Interviewer: What is the target?

Designer: It is a FeoA-like domain-containing protein from Pirellulaceae, of a family associated with ferrous iron transport. The site spans a helical patch and neighbouring strands and loops.

Interviewer: The binder is an antibody Fv, with each chain numbered sequentially.

Target: MFPDIPLNMVQPGSVVRISQVVGGQDDVKRMAEMGLQTGTEVEMLQSGSPCIVRVGQSKLCFRQSDVLNILVSTD

Starting VH and VL: VH: EVTLKESGPALVKPTQTLTLTCTFSGFSLSTSTVDVGWIRQPPGKALEWLANINYRDKKYYNPSLKNRLTISKDTSKNQVVLTMTNMDPVDTATYYCARDYNFFFDVWGQGTMVTVSS VL: DIQMTQSPSSLSASVGDRVTITCLASEDISFILAWYQQKPGKAPKLLIYAAKTLQSGVPSRFSGSGSGTDYTLTISSLQPEDFATYYCQQSYDDKYTFGGGTKVEIK

Folding the sequences together gives this model.
């Protein structure tokens, strides 16, 4: 069992599950509105800046600093 | 369905300050996060970005117009407001507001034509 | 500041033609590029975001490609409703820069 890691450390091609979104109330709300909340499966498509992920049928682009607050489990 | 609508004067005299309002329907600024941008288009010319305001109230301006622009949110009225000072006939354009979804404008208002003339 | 150079400024084409429009950024924008379609008297419509991803409801004849500084919009088989002006837009540097536009006209 490995500890949770920031989303930006996930290798491209991997599917992971969000364990926690860390941040202020508005940041957590923003991520949830985009479909990024605890339990959501996310596929890493491109790491770095921008970070590109797939959530369901949608692709989301983030600046690298935004994804440092999203923790995932690789189990 | 999220929609945006621009409102403001159709005619402005040179040197006056233009105030434009973007009103949202289909969600509430008090309960949802949203990023908003303003873009203009002179008749027959290309799109020109003016300003953005993000969900944390951080503001970004076109550097060539920065000293003339102010963008703000009024969550109680479900509106985003743009002001542009010292209007000139070259500022005659259609002005659009648009939702900035993750770097890109995915929902646009219909636009409002502003003519700057003596 | 990042400049976007869009080419051609206009082109004439027939229904069924393959149409290619290019945007060159003055520096690497790492896929932070969108393509918009605008018909006369209407607001722009988002076609493609993140350089290559089709917006929901956009026909599959539209595609985006490119990386770094060089990006391309392709219409594989031009339809009558595709005669419009197309714009690229970058936002890599927290500034939103549009290309000059490409008017696609009927031949």
């Amino acid at each position: 069992m490995f500890p949770d890691i920031p989303l930006n450390m996930v290798q491209p091609g991997s599917v992971v599950r969000i364990s926690q979104v860390v941040g202020g109330q508005d940041d957590v709300k923003r991520m949830a509105e985009m479909g990024l909340q605890t339990g959501t499966e996310v596929e890493m498509l491109q790491s770095g800046s921008p970070c590109i992920v797939r959530v369901g049928q949608s692709k989301l682009c983030f600046r690298q600093s935004d994804v440092l607050n999203i923790l995932v489990s690789t189990d | 369905e999220v929609t945006l609508k621009e409102s403001g004067p159709a005619l402005v005299k040179p040197t006056q300050t233009l105030t434009l309002t973007c009103t949202f329907s289909g969600f509430s600024l008090s309960t949802s996060t949203v990023d908003v941008g303003w873009i203009r288009q002179p008749p027959g010319k290309a799109l020109e970005w003016l300003a953005n305001i993000n969900y944390r109230d951080k503001k970004y301006y076109n550097p060539s117009l920065k000293n003339r622009l102010t963008i703000s949110k009024d969550t109680s009225k479900n509106q985003v407001v743009l002001t542009m000072t010292n209007m000139d006939p070259v500022d005659t354009a259609t002005y659009y507001c648009a939702r900035d979804y993750n770097f890109f404008f995915d929902v646009w208002g219909q636009g409002t034509m502003v003519t700057v003339s003596s | 500041d990042i400049q976007m150079t869009q080419s051609p400024s206009s082109l004439s084409a027939s229904v069924g033609d393959r149409v290619t429009i290019t945007c060159l950024a003055s520096e690497d924008i790492s896929f932070i590029l969108a393509w918009y379609q605008q018909k006369p008297g209407k607001a722009p419509k988002l076609l493609i975001y993140a350089a290559k991803t089709l917006q929901s409801g956009v026909p599959s004849r539209f595609s985006g490609s490119g990386s770094g500084t060089d990006y391309t919009l392709t219409i594989s088989s031009l339809q009558p409703e595709d005669f419009a002006t197309y714009y690229c837009q970058q936002s890599y540097d927290d500034k939103y820069t549009f290309g000059g536009g490409t008017k696609v006209e009927i031949k």

How are mutations judged?

Designer: Every outcome comes from comparing predicted interfaces, so structures and effects alike are computed, not measured. Each step modifies the best design so far.

Interviewer: The first step is VH T33G. What does that threonine do?

Designer: It lies against target Lys29 and Arg30 and hydrogen-bonds to Arg30 and Glu33. Glycine ranks far worse, leaving no reliable pose, probably because both the hydroxyl and the packing disappear.

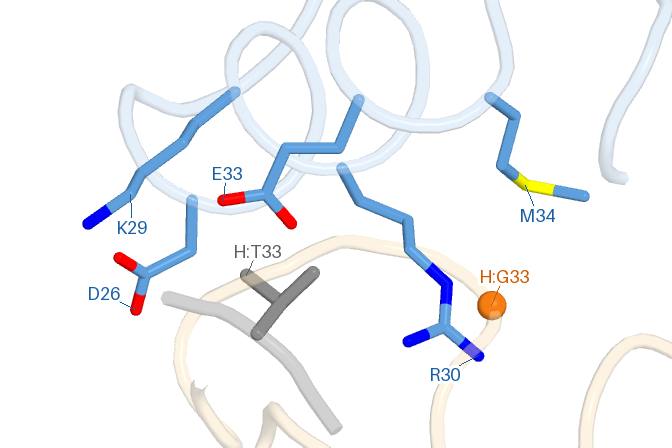
VH T33G is overlaid on the earlier pose, old side chain gray and new residue orange, with target Lys29, Arg30 and Glu33 in blue. Each close-up shows one of several predicted models, with close polar atoms joined by dashes; the text counts only contacts that most of the models share.

Interviewer: And VH N102L?

Designer: The asparagine touches target Met34 and Cys61, hydrogen-bonding to the latter's backbone. Leucine is predicted to diminish binding sharply. Its placement is uncertain, but a hydrocarbon side chain cannot make that bond, which may explain the loss.

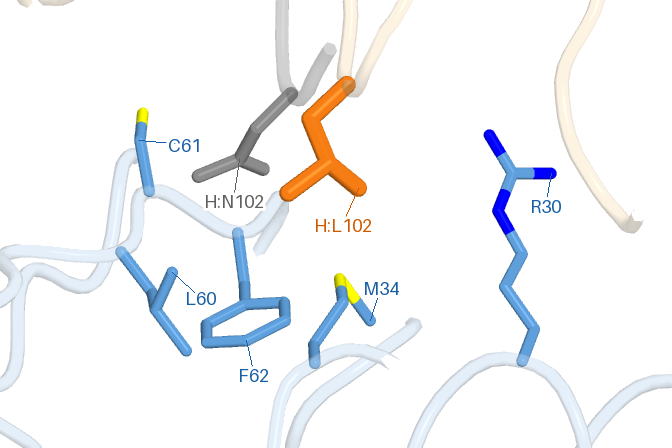
VH N102L is shown with target Met34, Leu60 and Cys61.

Interviewer: What about VH T33D + VL T53W?

Designer: VH Thr33 holds the target helix, while VL Thr53 rests against target Lys59. The pair scores far below the start, with no dependable pose. Aspartate might repel target Glu33, or tryptophan might crowd Lys59.

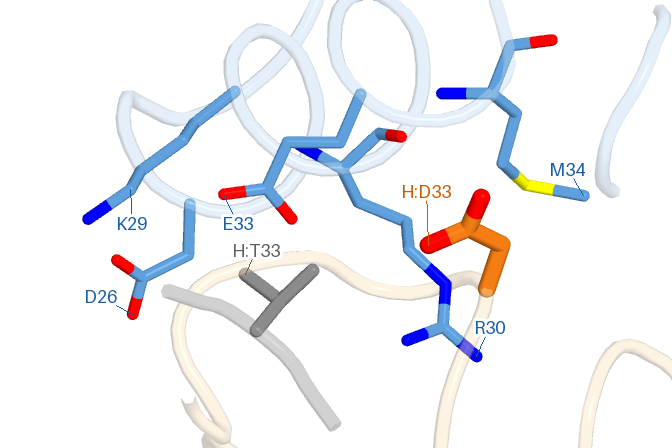
VH T33D is overlaid on the earlier pose beside target Arg30 and Glu33.

Interviewer: How does VL F31N + I32L fare?

Designer: VL Phe31 only grazes target Gln46, and VL Ile32 sits against target Pro50. This ranks better and becomes the best design so far. The asparagine hydrogen-bonds to Gln46, and the leucine reaches target Cys61 as well as Pro50. Other hydrogen bonds appear, from the VL Ser30 backbone to Gln46, VL Thr53 to target Lys59, and VH Asn102 to the Lys59 backbone. The interface seems to settle more closely, though neither mutation can take sole credit.

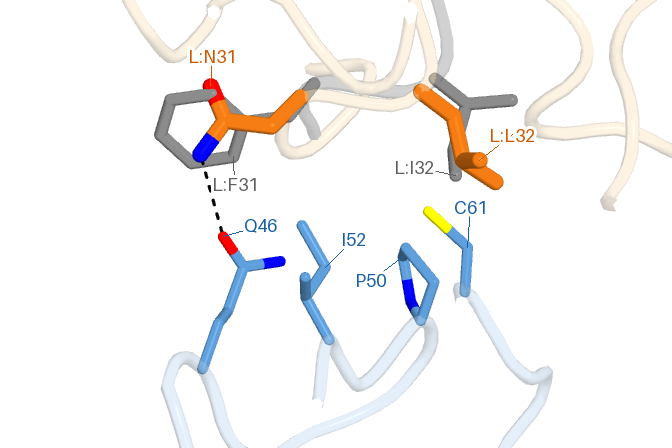
VL F31N + I32L is shown with target Gln46, Pro50 and Cys61.

Interviewer: With those carried forward, what does VH Y55S do?

Designer: The tyrosine covers target Asp26, Asp27 and Arg30 and hydrogen-bonds to Asp27. Serine comes out far behind in the prediction, without a clear pose. It keeps a hydroxyl but presumably lacks the ring's reach and surface.

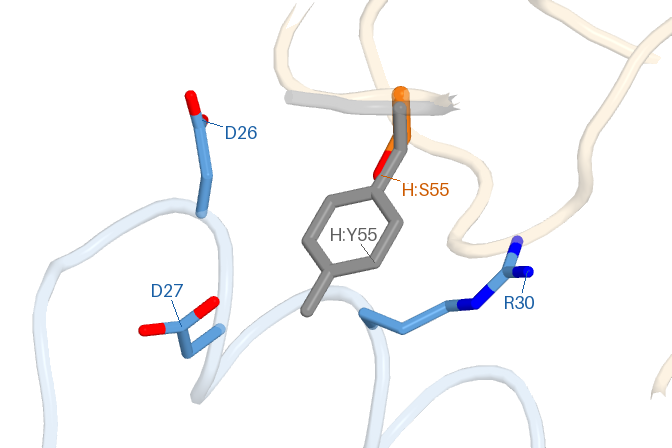
VH Y55S is overlaid on the earlier pose beside target Asp26, Asp27 and Arg30.

Interviewer: And VH S32Y + T33W?

Designer: The serine brushes target Lys29 and Glu33, beside the threonine's bonds to the helix. The variant ranks much worse and cannot be placed reliably. Losing those bonds could suffice, and the large rings may add crowding.

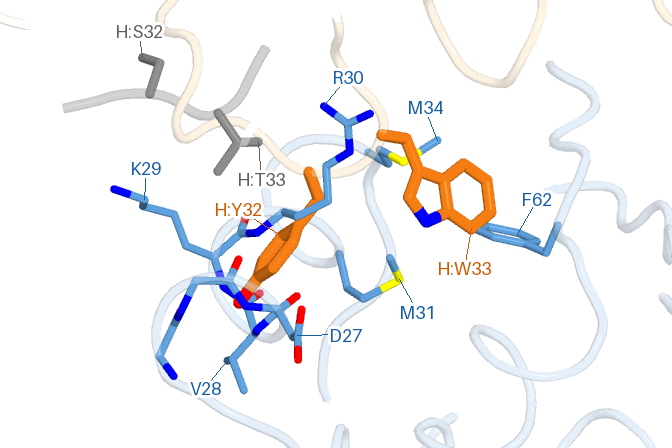
VH S32Y + T33W is overlaid on the earlier pose beside target Lys29, Arg30 and Met34.

Interviewer: What about VH Y55K + F104Y?

Designer: VH Tyr55 lies on the target helix, and VH Phe104 touches target Cys61. Predicted binding diminishes greatly, and the pose is unresolved. Lysine's charge may not compensate for the missing ring, although the new tyrosine could also contribute.

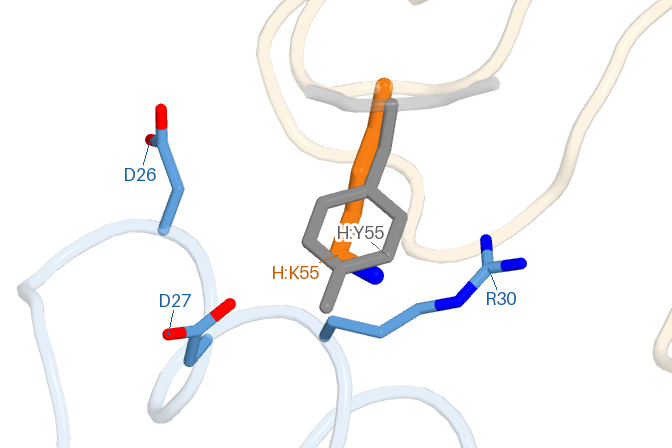
VH Y55K is overlaid on the earlier pose beside target Asp26, Asp27 and Arg30.

Interviewer: How does VH S32F + R56N do?

Designer: The serine skims the helix, whereas the arginine forms a salt bridge with target Asp27. This scores far below the best design so far. No trustworthy pose emerges, but the lost charge pair is a plausible cause.

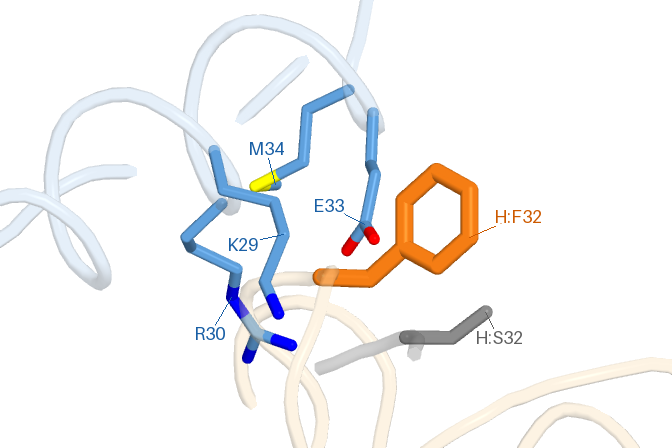
VH S32F is overlaid on the earlier pose beside target Lys29 and Glu33.

Interviewer: And VH S32A + T33I?

Designer: Both original residues meet target Lys29 and Glu33, the serine only lightly. The pair ranks far worse, with uncertain placement. Isoleucine branches like threonine but lacks its hydroxyl, suggesting that shape alone is insufficient, though alanine's effect is not separated.

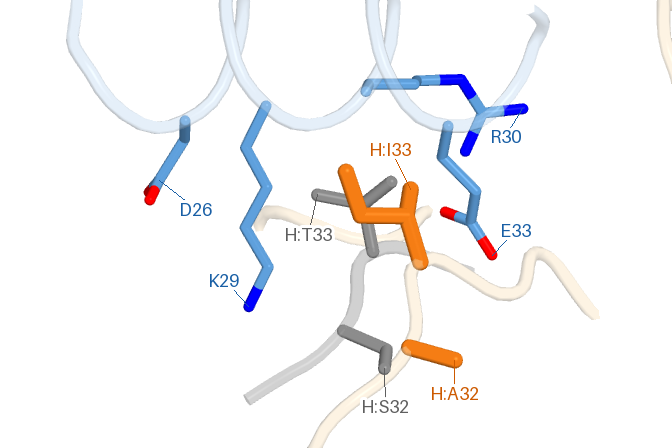
VH S32A + T33I is shown with target Lys29, Arg30 and Glu33.

Interviewer: What about VH S32A + T33I + F103L?

Designer: This also replaces a phenylalanine lying by target Cys61 and Arg63. Again the variant falls far behind in the prediction, with no settled pose. The other two mutations already do that together, so this says little about leucine.

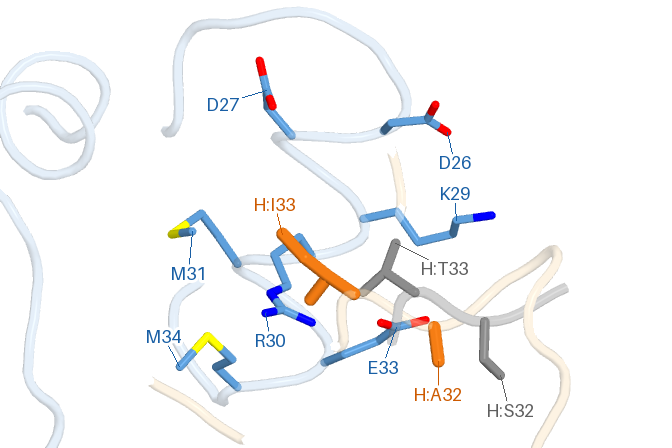
VH S32A + T33I is overlaid on the earlier pose beside target Lys29, Arg30 and Glu33.

Interviewer: What happens with VH D35G + VL L32S + VL S91N?

Designer: The aspartate forms a salt bridge with target Arg30, the leucine contacts target Pro50 and Cys61, and the VL Ser91 backbone hydrogen-bonds to target Arg63. The combination is predicted to diminish binding severely. Its geometry is unclear, but lost charge pairing and packing could both matter.

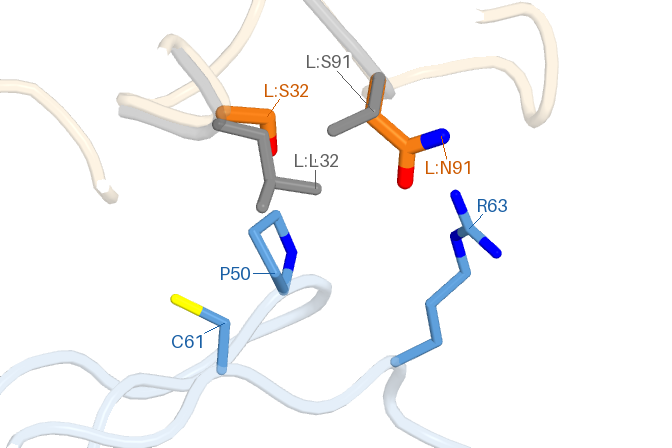
VL L32S + S91N is overlaid on the earlier pose beside target Pro50, Cys61 and Arg63.

Interviewer: And VH R56Y?

Designer: Here only the arginine paired with target Asp27 changes. Tyrosine ranks much worse and yields no credible pose. Like the earlier asparagine it is neutral, which points to a need for positive charge.

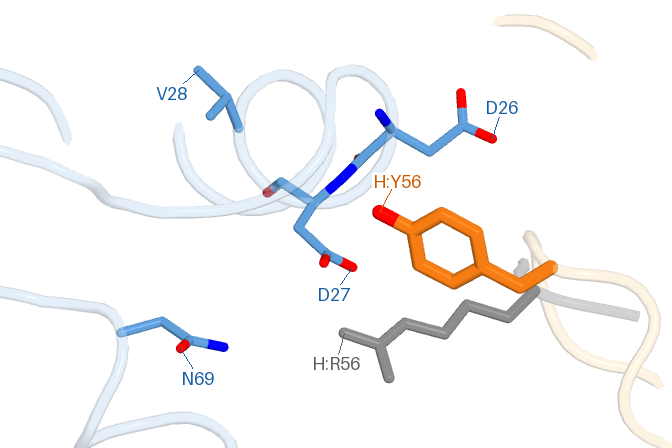
VH R56Y is overlaid on the earlier pose beside target Asp26 and Asp27.

Interviewer: How about VH Y101L + VH N102D + VL L32F?

Designer: The tyrosine touches target Met34, the asparagine bonds to the target backbone at Lys59 and Cys61, and VL Leu32 meets target Pro50 and Cys61. The result scores far below the best design so far, and its contacts cannot be trusted. Aspartate lacks asparagine's hydrogen-bond donor, one possible cause among several.

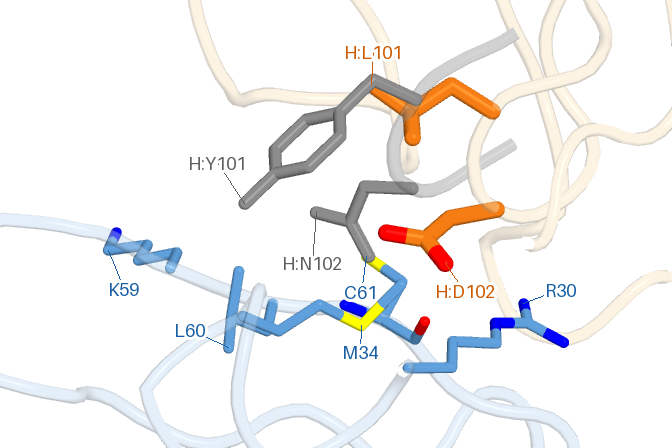
VH Y101L + N102D is shown with target Met34, Lys59 and Cys61.

Interviewer: And VH S32K + T33L + D100R?

Designer: The threonine grips the helix, the serine grazes it, and the aspartate just reaches target Arg30. This ranks far worse, with no convincing pose. Besides removing the threonine hydroxyl, it adds positive charges that may repel target Lys29 and Arg30.

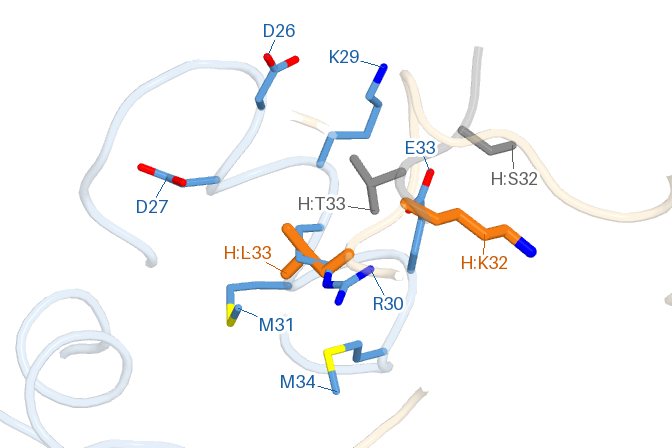
VH S32K + T33L is overlaid on the earlier pose beside target Lys29, Arg30 and Glu33.

Interviewer: What about VH S30G + VH F104R + VL Y92R?

Designer: The serine brushes target Lys29, the phenylalanine contacts target Cys61, and the tyrosine rests on target Pro50. The combination is predicted to boost binding and is carried forward. VH Gly30 makes no steady contact. VH Arg104 hydrogen-bonds to the target Lys59 backbone, while VH Asn102 loses its bond there. VL Arg92 still lies on Pro50 and bonds to the target Ser49 backbone. Arginine's long reach toward backbone carbonyls may help, but no mutation is isolated.

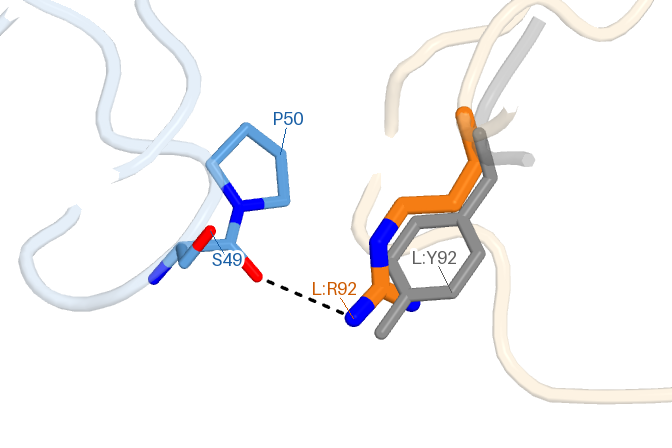
VL Y92R is shown with target Ser49 and Pro50.

Interviewer: And VH F103L on that design?

Designer: The phenylalanine contacts target Cys61 and Arg63. Leucine comes out ahead in the prediction and is kept. It touches only Arg63, while VL Asp94 gains a hydrogen bond to target Ser65. Perhaps the smaller side chain lets the neighbouring loop settle. Its earlier poor showing probably reflects the accompanying VH S32A + T33I.

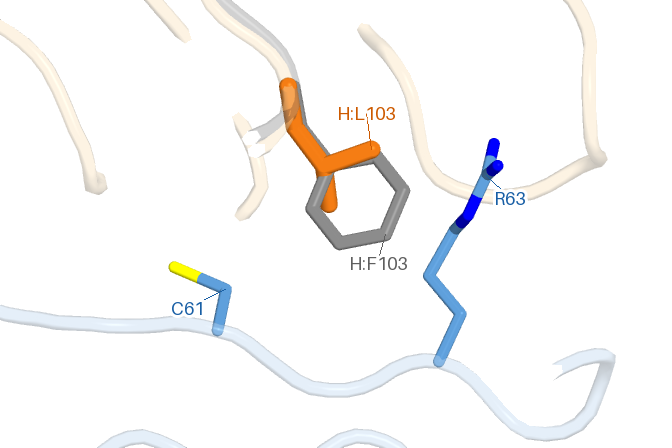
VH F103L is shown with target Cys61 and Arg63.

Interviewer: Which design ranks best overall?

Designer: The one carrying VH S30G + F103L + F104R and VL F31N + I32L + Y92R. It ranks far better than the start, with a confidently predicted interface.

Its sequence: VH: EVTLKESGPALVKPTQTLTLTCTFSGFSLGTSTVDVGWIRQPPGKALEWLANINYRDKKYYNPSLKNRLTISKDTSKNQVVLTMTNMDPVDTATYYCARDYNLRFDVWGQGTMVTVSS VL: DIQMTQSPSSLSASVGDRVTITCLASEDISNLLAWYQQKPGKAPKLLIYAAKTLQSGVPSRFSGSGSGTDYTLTISSLQPEDFATYYCQQSRDDKYTFGGGTKVEIK

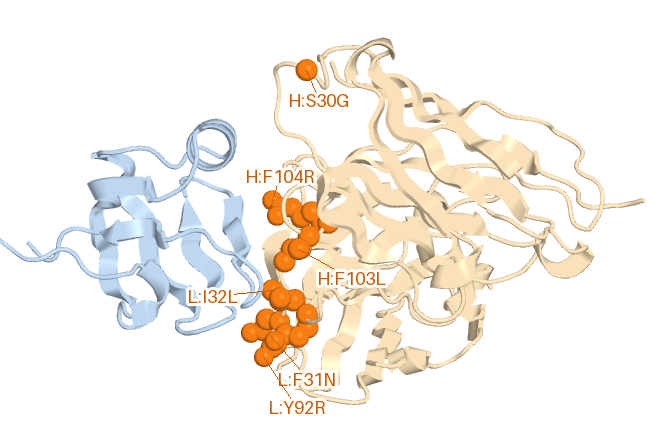
The whole final complex shows the target in pale blue and the binder in pale orange, with side chains that differ from the start as orange spheres.

Interviewer: So what does this target want from a binder?

Designer: At the helix, the predictions favor a small hydroxyl side chain, VH Thr33, against target Arg30 and Glu33, with aromatic VH Tyr55 and positive VH Arg56 at target Asp27. Acidic VH Asp35 pairs with Arg30 and VH Tyr101 covers target Met34, though neither is changed alone.

Along the target strand from Lys59 to Cys61, they favor hydrogen-bond donors to the backbone, VH Asn102 and Arg104. Nearby, they favor polar VL Asn31 at target Gln46, VL Leu32 and Arg92 packed against target Pro50, and VH Leu103 with acidic VL Asp94 at target Arg63. Several of these preferences rest on combined mutations or on contacts alone.

They disfavor replacing VH Thr33 or Asn102, removing the ring of VH Tyr55, and neutralizing VH Arg56.